# Nanobody side chains at the surface of an EF-hand protein

The target is an EF-hand domain-containing protein from Physalacriaceae.

Target sequence: MPARLLDEEGDITPEFEAALRVMFAKYASPSSNTLSRAQIQQYFLDTNGVPSPDSEIDEIMEFMDIDEDTGNLTFGGFMQIYQLQTENDEAETWKDLEKHGYNRDLQQN

Starting nanobody, numbered sequentially like the target: QVQLQESGGGLVQAGGSLRLSCAASGSVPNINRIGWYRQAPGKQREFVAISSSSGTKYAGSVKGRFTISRDNAKNTVYLQMNSLEPEDTAVYYCNVFMKLQFYWGQGTQVTVSA

Folding the sequences together gives this model.
Amino acid sequence: MPARLLDEEGDITPEFEAALRVMFAKYASPSSNTLSRAQIQQYFLDTNGVPSPDSEIDEIMEFMDIDEDTGNLTFGGFMQIYQLQTENDEAETWKDLEKHGYNRDLQQN
Amino acid sequence: QVQLQESGGGLVQAGGSLRLSCAASGSVPNINRIGWYRQAPGKQREFVAISSSSGTKYAGSVKGRFTISRDNAKNTVYLQMNSLEPEDTAVYYCNVFMKLQFYWGQGTQVTVSA
């Protein structure tokens, strides 16, 4: 049976958070621990096979947690993206996880 | 992909009521979290209400006057707006977040005259 992504309160589980942190760290700048617009685009390209329009990234930056000094997406903002997506489309989240090497137990192969 | 359509807007006098609908369709199973936002002329979009599997939330400015409900069989969320005031005048949008992006409806105009 698959690992649990959200708890009863709709919050990201520790196991899912750990996976997201690894995925985030592959793209984030080490000095800031944030994702620039270009890094978000690379994440989308690797994960979805296509980049997102700038207008969609603008909305992510408008509604998710950002570092105000740089305008870059924080790990908290990255988790917000996946909390929202998983509540509406858990299957799409599993596709993203599998694209990044995670099985249904949230273990890397 | 998801498509959203709002309806039920219109012109109403202060103190009146309107019921908005947000119907979701497309290639997704159930929509568990639908948000309502509004945008008045010259202002940024602001949060109004959320219906989710864990419950409902309201902006402070509408709490007690607006009530969200849903009909899962029709994949539709409703926003009952009571005690409307001119300050509630705005385009009302529903949205969902899926596939790493926001999907918005086209919006429905609500105009509250004094």

All structures and outcomes here are computed predictions, not laboratory measurements.

## The loops around the target's E87 and N88

Round 1 combines I31Y, R33P and S53F in the binder. I31 grazes the target's N88, and S53 hydrogen-bonds to its E87. R33 forms a salt bridge with E87, rests against L84 and makes a backbone hydrogen bond to N88. It seems that this trio, placed in the starting design, is strongly unfavorable to predicted binding, and no reliable pose emerges. Removing two polar partners of E87 is a plausible cause, though no single substitution can be blamed.

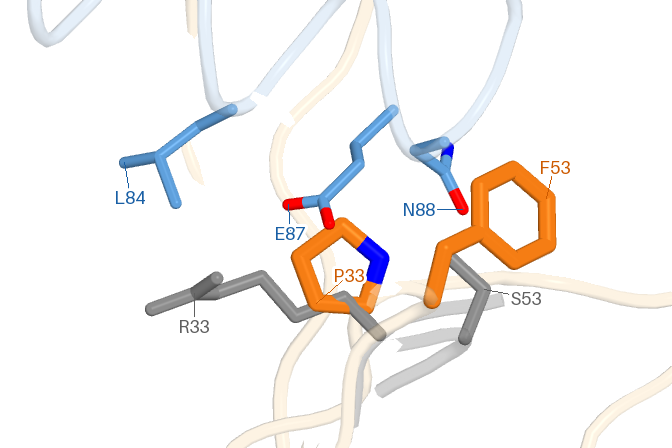
R33P and S53F near the target's L84, E87 and N88, with old side chains in gray, new ones in orange and target residues in blue. Here and below, any dashes link polar atoms that lie close in one sampled model; some don't hold up in repeat predictions, and the text doesn't count them.

Round 2 pairs N32D with V96A. The binder's N32 hydrogen-bonds to the target's E87 backbone and to N88, which V96 only brushes. Introducing the pair sharply lowers predicted affinity and leaves the pose uncertain. Aspartate cannot donate a side-chain hydrogen bond and may be repelled by E87, but the smaller residue at 96 could also matter.

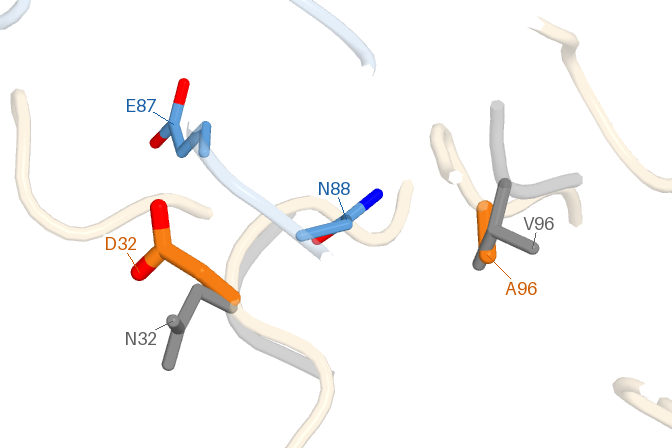
N32D and V96A, laid onto the earlier design's pose, beside the target's E87 and N88.

Round 3 tests S52R, in CDR2, where the serine has only slight contact with the target's E87. With S52R applied, predicted binding is reduced. Arginine would seem to suit a nearby glutamate, but without a dependable pose the contacts cannot explain the result.

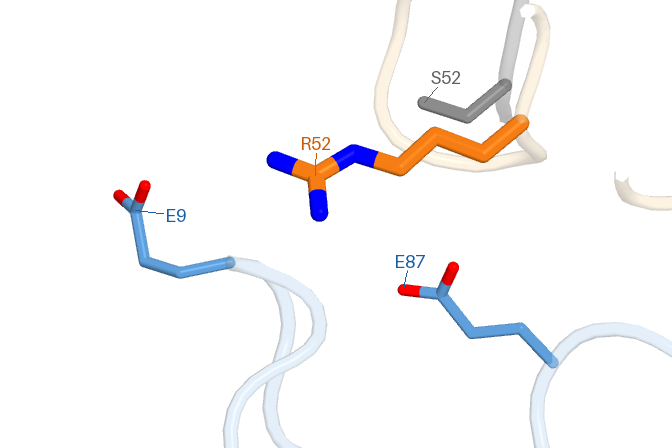
S52R with the target's E9 and E87.

Round 4 brings together N32P, F97Y and F102G. Besides N32 with its hydrogen bonds, this replaces two CDR3 rings: F97 lies against the target's M64, I81, L84 and Q85, and F102 against its E59, F63 and M64. The combination appears highly unfavorable to predicted binding and gives no trustworthy pose. Lost hydrogen bonds, a hydroxyl in an oily patch and a missing ring could each contribute. The starting design remains the running best.

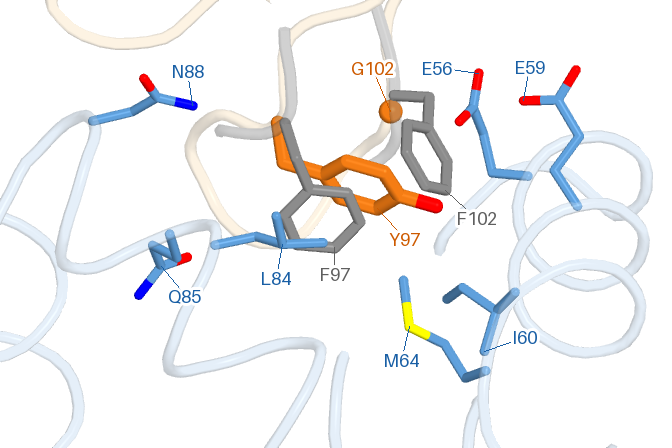
F97Y and F102G among the target's E56, E59, I60, M64, L84, Q85 and N88.

## CDR3 and the neighboring CDR2

Round 5 makes Q101R, replacing a glutamine that touches and hydrogen-bonds to the target's E56. Introducing Q101R raises predicted affinity, and this design becomes the running best. The arginine stays against E56 and now forms a salt bridge with it. The gain probably comes from giving the carboxylate a charged partner in place of a neutral one.

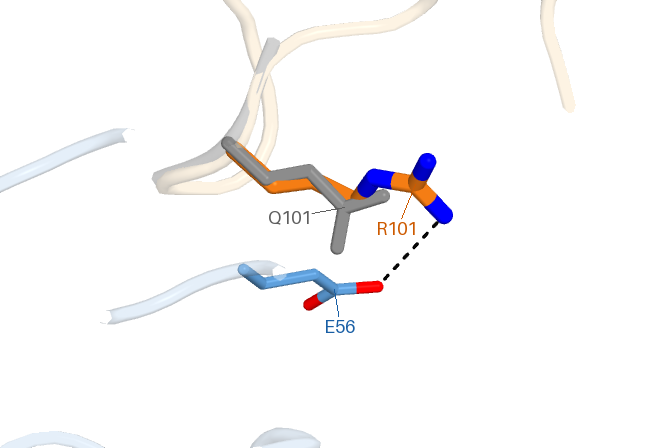
Q101R beside the target's E56.

Round 6 retries S52R, now with R101 present and the serine still at the fringe of the target's E87. With this substitution, modelled binding is again reduced. R52 does form a salt bridge with E87, but the binder's S53 loses both of its hydrogen bonds to that residue. In this background, the exchange apparently costs more than it returns.

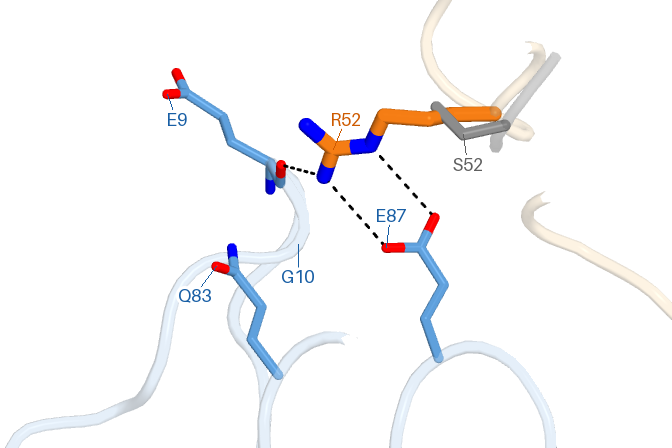
S52R with the target's E9, G10, Q83 and E87.

Round 7 tries L100G. The leucine nestles against the target's F44, Y82 and Q85, and its backbone hydrogen-bonds to Q85. It seems that L100G, placed in the running best, is very unfavorable to predicted binding, with no convincing pose. Glycine likely leaves this pocket empty and makes the loop more flexible.

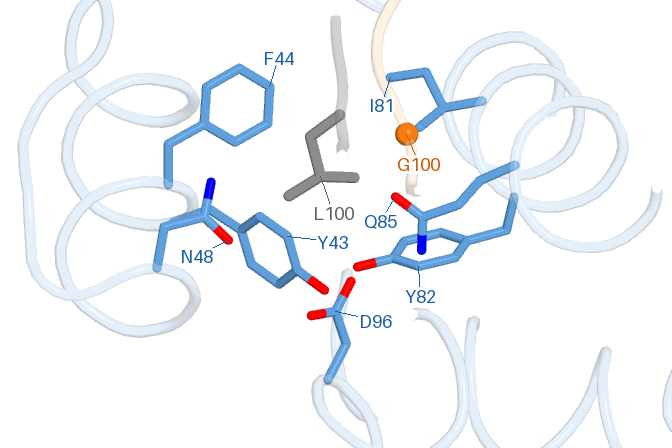
L100G, laid onto the earlier design's pose, near the target's F44, N48, I81, Y82, Q85 and D96.

Round 8 tests F97L. In the running best, the ring contacts the target's I60, M64, I81, L84 and Q85, while its backbone bonds to N88. Introducing F97L greatly lowers predicted affinity, and the binder finds no clear placement. Leucine is also hydrophobic, so the patch probably needs the size and flat shape of the ring as well.

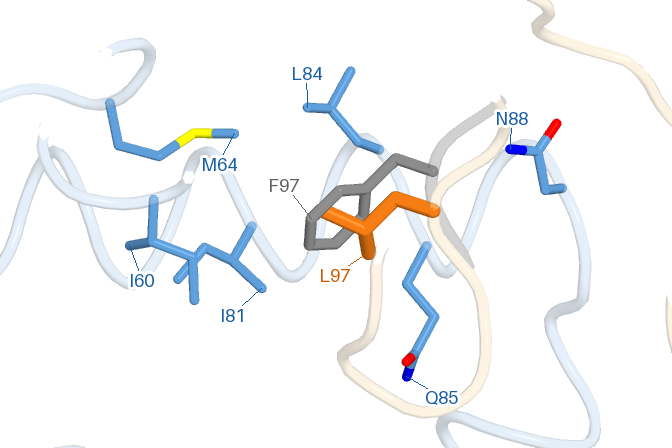
F97L among the target's I60, M64, I81, L84, Q85 and N88.

Round 9 combines S54V and K99R. S54 skims the target's E9 and E87, while K99 lies against its E92 and makes a backbone hydrogen bond to Q85. With both applied, predicted binding is enhanced, and both enter the running best. V54 now rests against E9, whereas R99 keeps the lysine's contacts. The added packing may help, but the two substitutions share the credit.

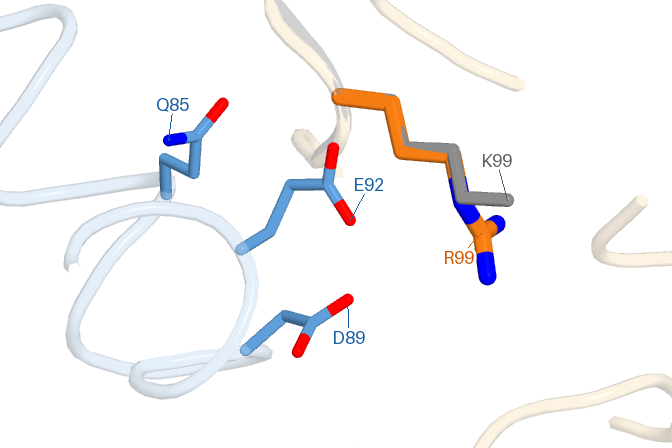
K99R near the target's Q85, D89 and E92.

## The F44 pocket and surrounding contacts

Round 10 makes L100Y, at the leucine that meets the target's F44, Y82 and Q85. The substitution appears strongly unfavorable to predicted binding. Tyrosine keeps that packing, reaches I81 and hydrogen-bonds to the target's N48 and D96. Elsewhere, the binder's N30 picks up D89, its N32 trades E87 for the N88 backbone, and its Y37 leaves F63. The rigid, bulky ring may push the whole binder out of position, so extra local contacts need not mean a better interface.

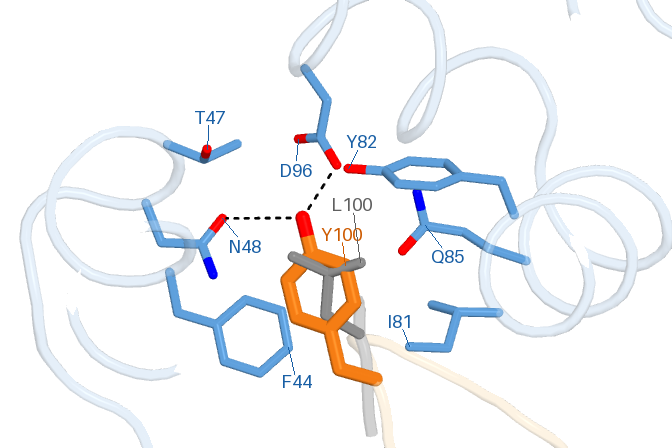
L100Y among the target's F44, T47, N48, I81, Y82, Q85 and D96.

Round 11 pairs S52V with L100I, changing the binder's marginal contact with the target's E87 and its side chain in the F44 pocket. Introducing them cuts predicted affinity steeply, and the pose becomes unreliable. Both new residues branch next to the backbone, which may fit poorly, but their effects cannot be separated.

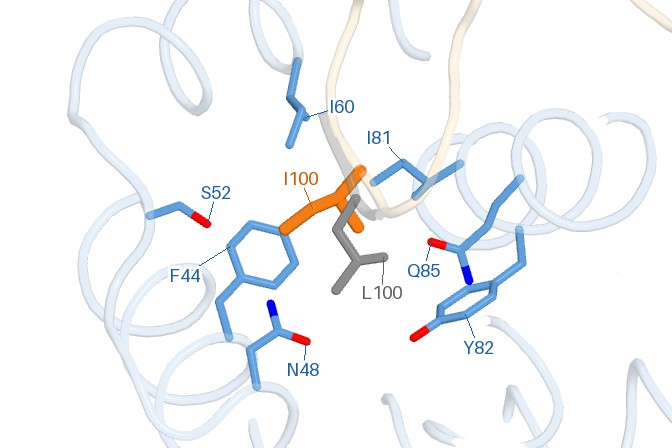
L100I near the target's F44, N48, I60, I81, Y82 and Q85.

Round 12 tries I31L and S52G, at binder residues that only graze the target's N88 and E87, respectively. With the pair applied, computed binding is reduced. Both contacts stay marginal, while the binder's M98 comes away from N88. A subtle change in loop shape is possible, though the contacts explain little.

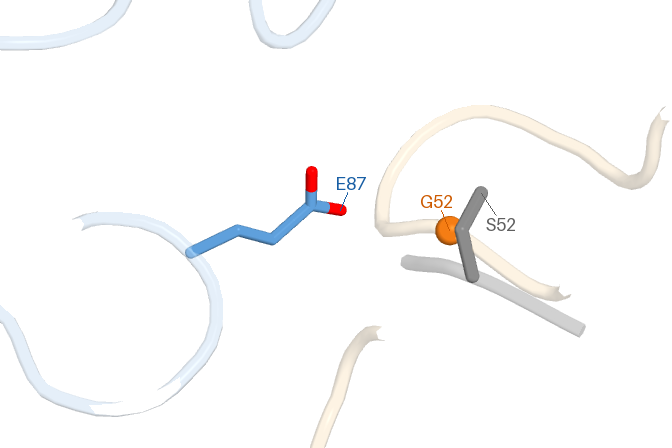
S52G beside the target's E87.

Round 13 restores two starting residues with R99K and R101Q. R99 touches the target's E92 and bonds through its backbone to Q85, and R101 holds the salt bridge to E56. This reversal seems unfavorable to predicted binding. K99 makes only faint contact with Q85, D89 and E92, and Q101 returns to a neutral hydrogen bond. Losing the E56 bridge is a likely contributor, in line with round 5.

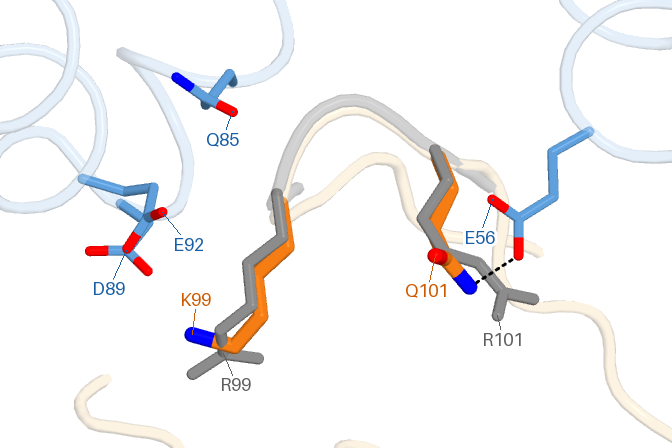
R99K and R101Q with the target's E56, Q85, D89 and E92.

## CDR3 along the hydrophobic patch and its acidic rim

Round 14 combines F97I and R101T, replacing the ring on the target's M64, I81 and L84 and the arginine paired with its E56. Introducing both lowers predicted affinity drastically, leaving no credible pose. A smaller hydrophobic anchor and a lost charge pair could each be responsible.

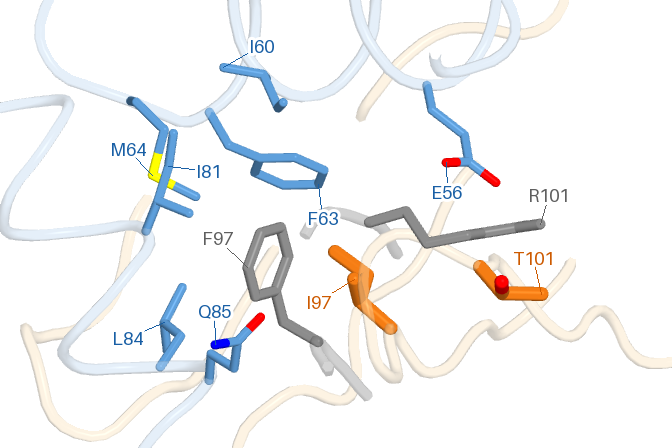
F97I and R101T near the target's E56, I60, F63, M64, I81, L84 and Q85.

Round 15 revisits F97L, now alongside V54 and R99, with the ring still against the target's M64, I81, L84 and Q85. With F97L applied, predicted binding is again greatly reduced and the pose is unresolved. The same result in two backgrounds strengthens the inference that leucine cannot fill this patch.

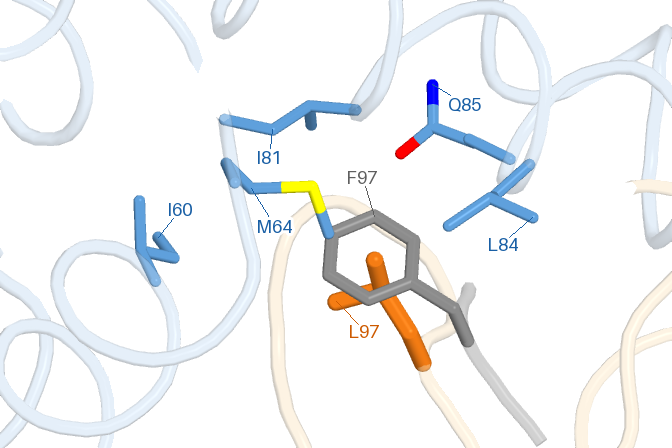
F97L among the target's I60, M64, I81, L84 and Q85.

Round 16 brings in S52R, R99K and L100K. S52 lies at the edge of the target's E87, R99 meets its Q85 and E92, and L100 occupies the F44 pocket. It seems that this set is favorable to predicted binding, and it becomes the running best.

K100 keeps contact with the target's F44 and the backbone bond to Q85, while adding a hydrogen bond to N48 and salt bridges to E92 and D96. K99 bridges to D89 and E92, and R52 to E87. The binder's R33 gains a hydrogen bond to Q83, though its S53 again loses E87. Unlike tyrosine, a slender, flexible lysine may cross the pocket and reach the acidic rim without crowding. Since S52R alone fared worse earlier, the lysines are plausible contributors, but no substitution is isolated.

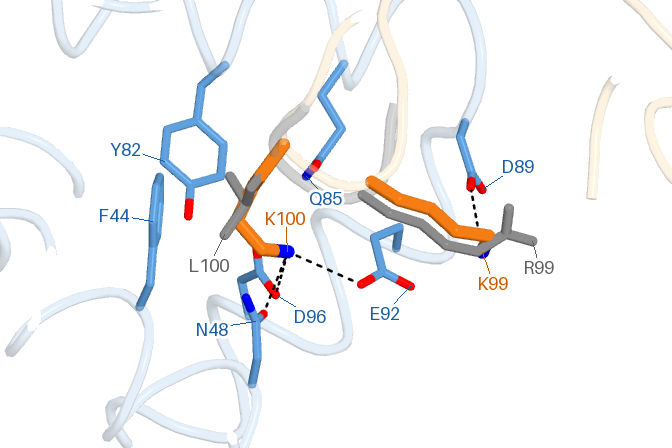
L100K and R99K with the target's F44, N48, Y82, Q85, D89, E92 and D96.

Round 17 tests V96K, where the valine is barely within reach of the target's N88. Introducing V96K sharply lowers predicted affinity. The lysine touches and hydrogen-bonds to N88, the binder's N30 bonds to the N88 backbone, and its S53 recovers E87. However, its N32 loses hydrogen bonds to E87 and N88, and its R33 loses Q83. The longer side chain probably disturbs the seating of CDR1.

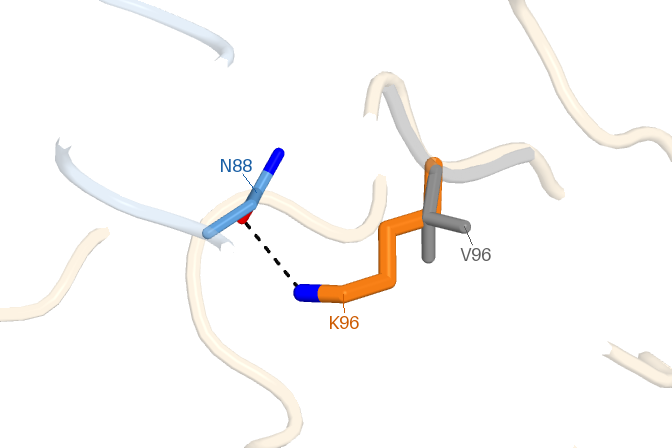
V96K beside the target's N88.

Round 18 makes M98K, replacing a methionine that leans on the target's N88. With M98K applied, modelled binding is heavily reduced. K98 forms a salt bridge with the target's D89, but the neighboring K99 loses its bridges to both D89 and E92. The adjacent lysines may compete for the same acidic site.

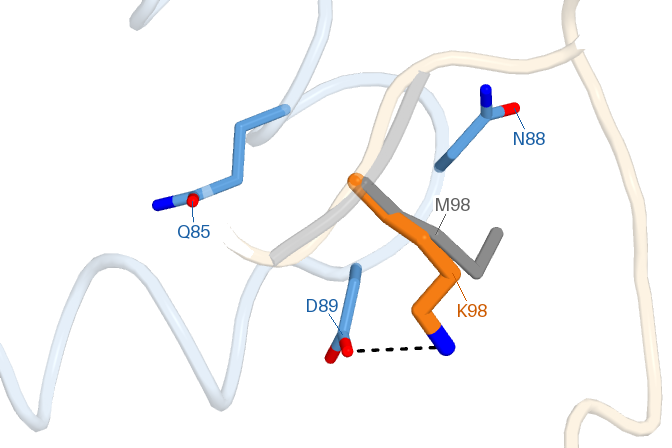
M98K near the target's Q85, N88 and D89.

## The interface as a whole

The best design overall comes from round 16 and differs from the start by S52R, S54V, L100K and Q101R. Its predicted binding is far better than that of the start, although confidence in the modelled interface is only moderate.

Its sequence: QVQLQESGGGLVQAGGSLRLSCAASGSVPNINRIGWYRQAPGKQREFVAISRSVGTKYAGSVKGRFTISRDNAKNTVYLQMNSLEPEDTAVYYCNVFMKKRFYWGQGTQVTVSA

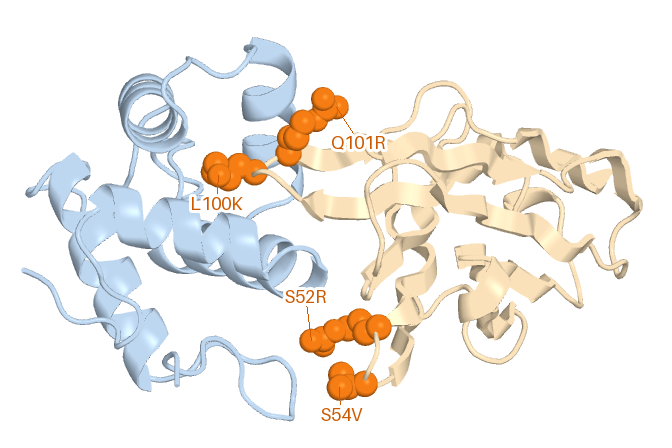
The whole final complex, with the target in pale blue, the binder in pale orange and side chains that differ from the start as orange spheres.

The predictions favor a hydrophobic core bordered by carefully placed positive charges. At the core, they favor phenylalanine at binder position 97, against the target's M64, I81 and L84. The binder's F102, Y37 and W104 cover the target's F63, and its R45 pairs with E59 and E62, although none of these four is tested alone.

Around the core, the predictions favor arginine at binder position 101 for the target's E56. They also favor K99, K100 and R52 as a set, serving the target's D89, E92, D96 and E87. Position 100 appears to need a flexible side chain long enough to lie against F44. In CDR1, N32 and R33 supply polar contacts to the target's E87 and N88 that seem worth preserving.

The predictions argue against shrinking the binder's F97, placing glycine or tyrosine at 100, and putting lysine at 96 or 98. Acidic as this target is, an added positive charge is favored only where the interface as a whole can accommodate it, and new contacts must be weighed against those they displace.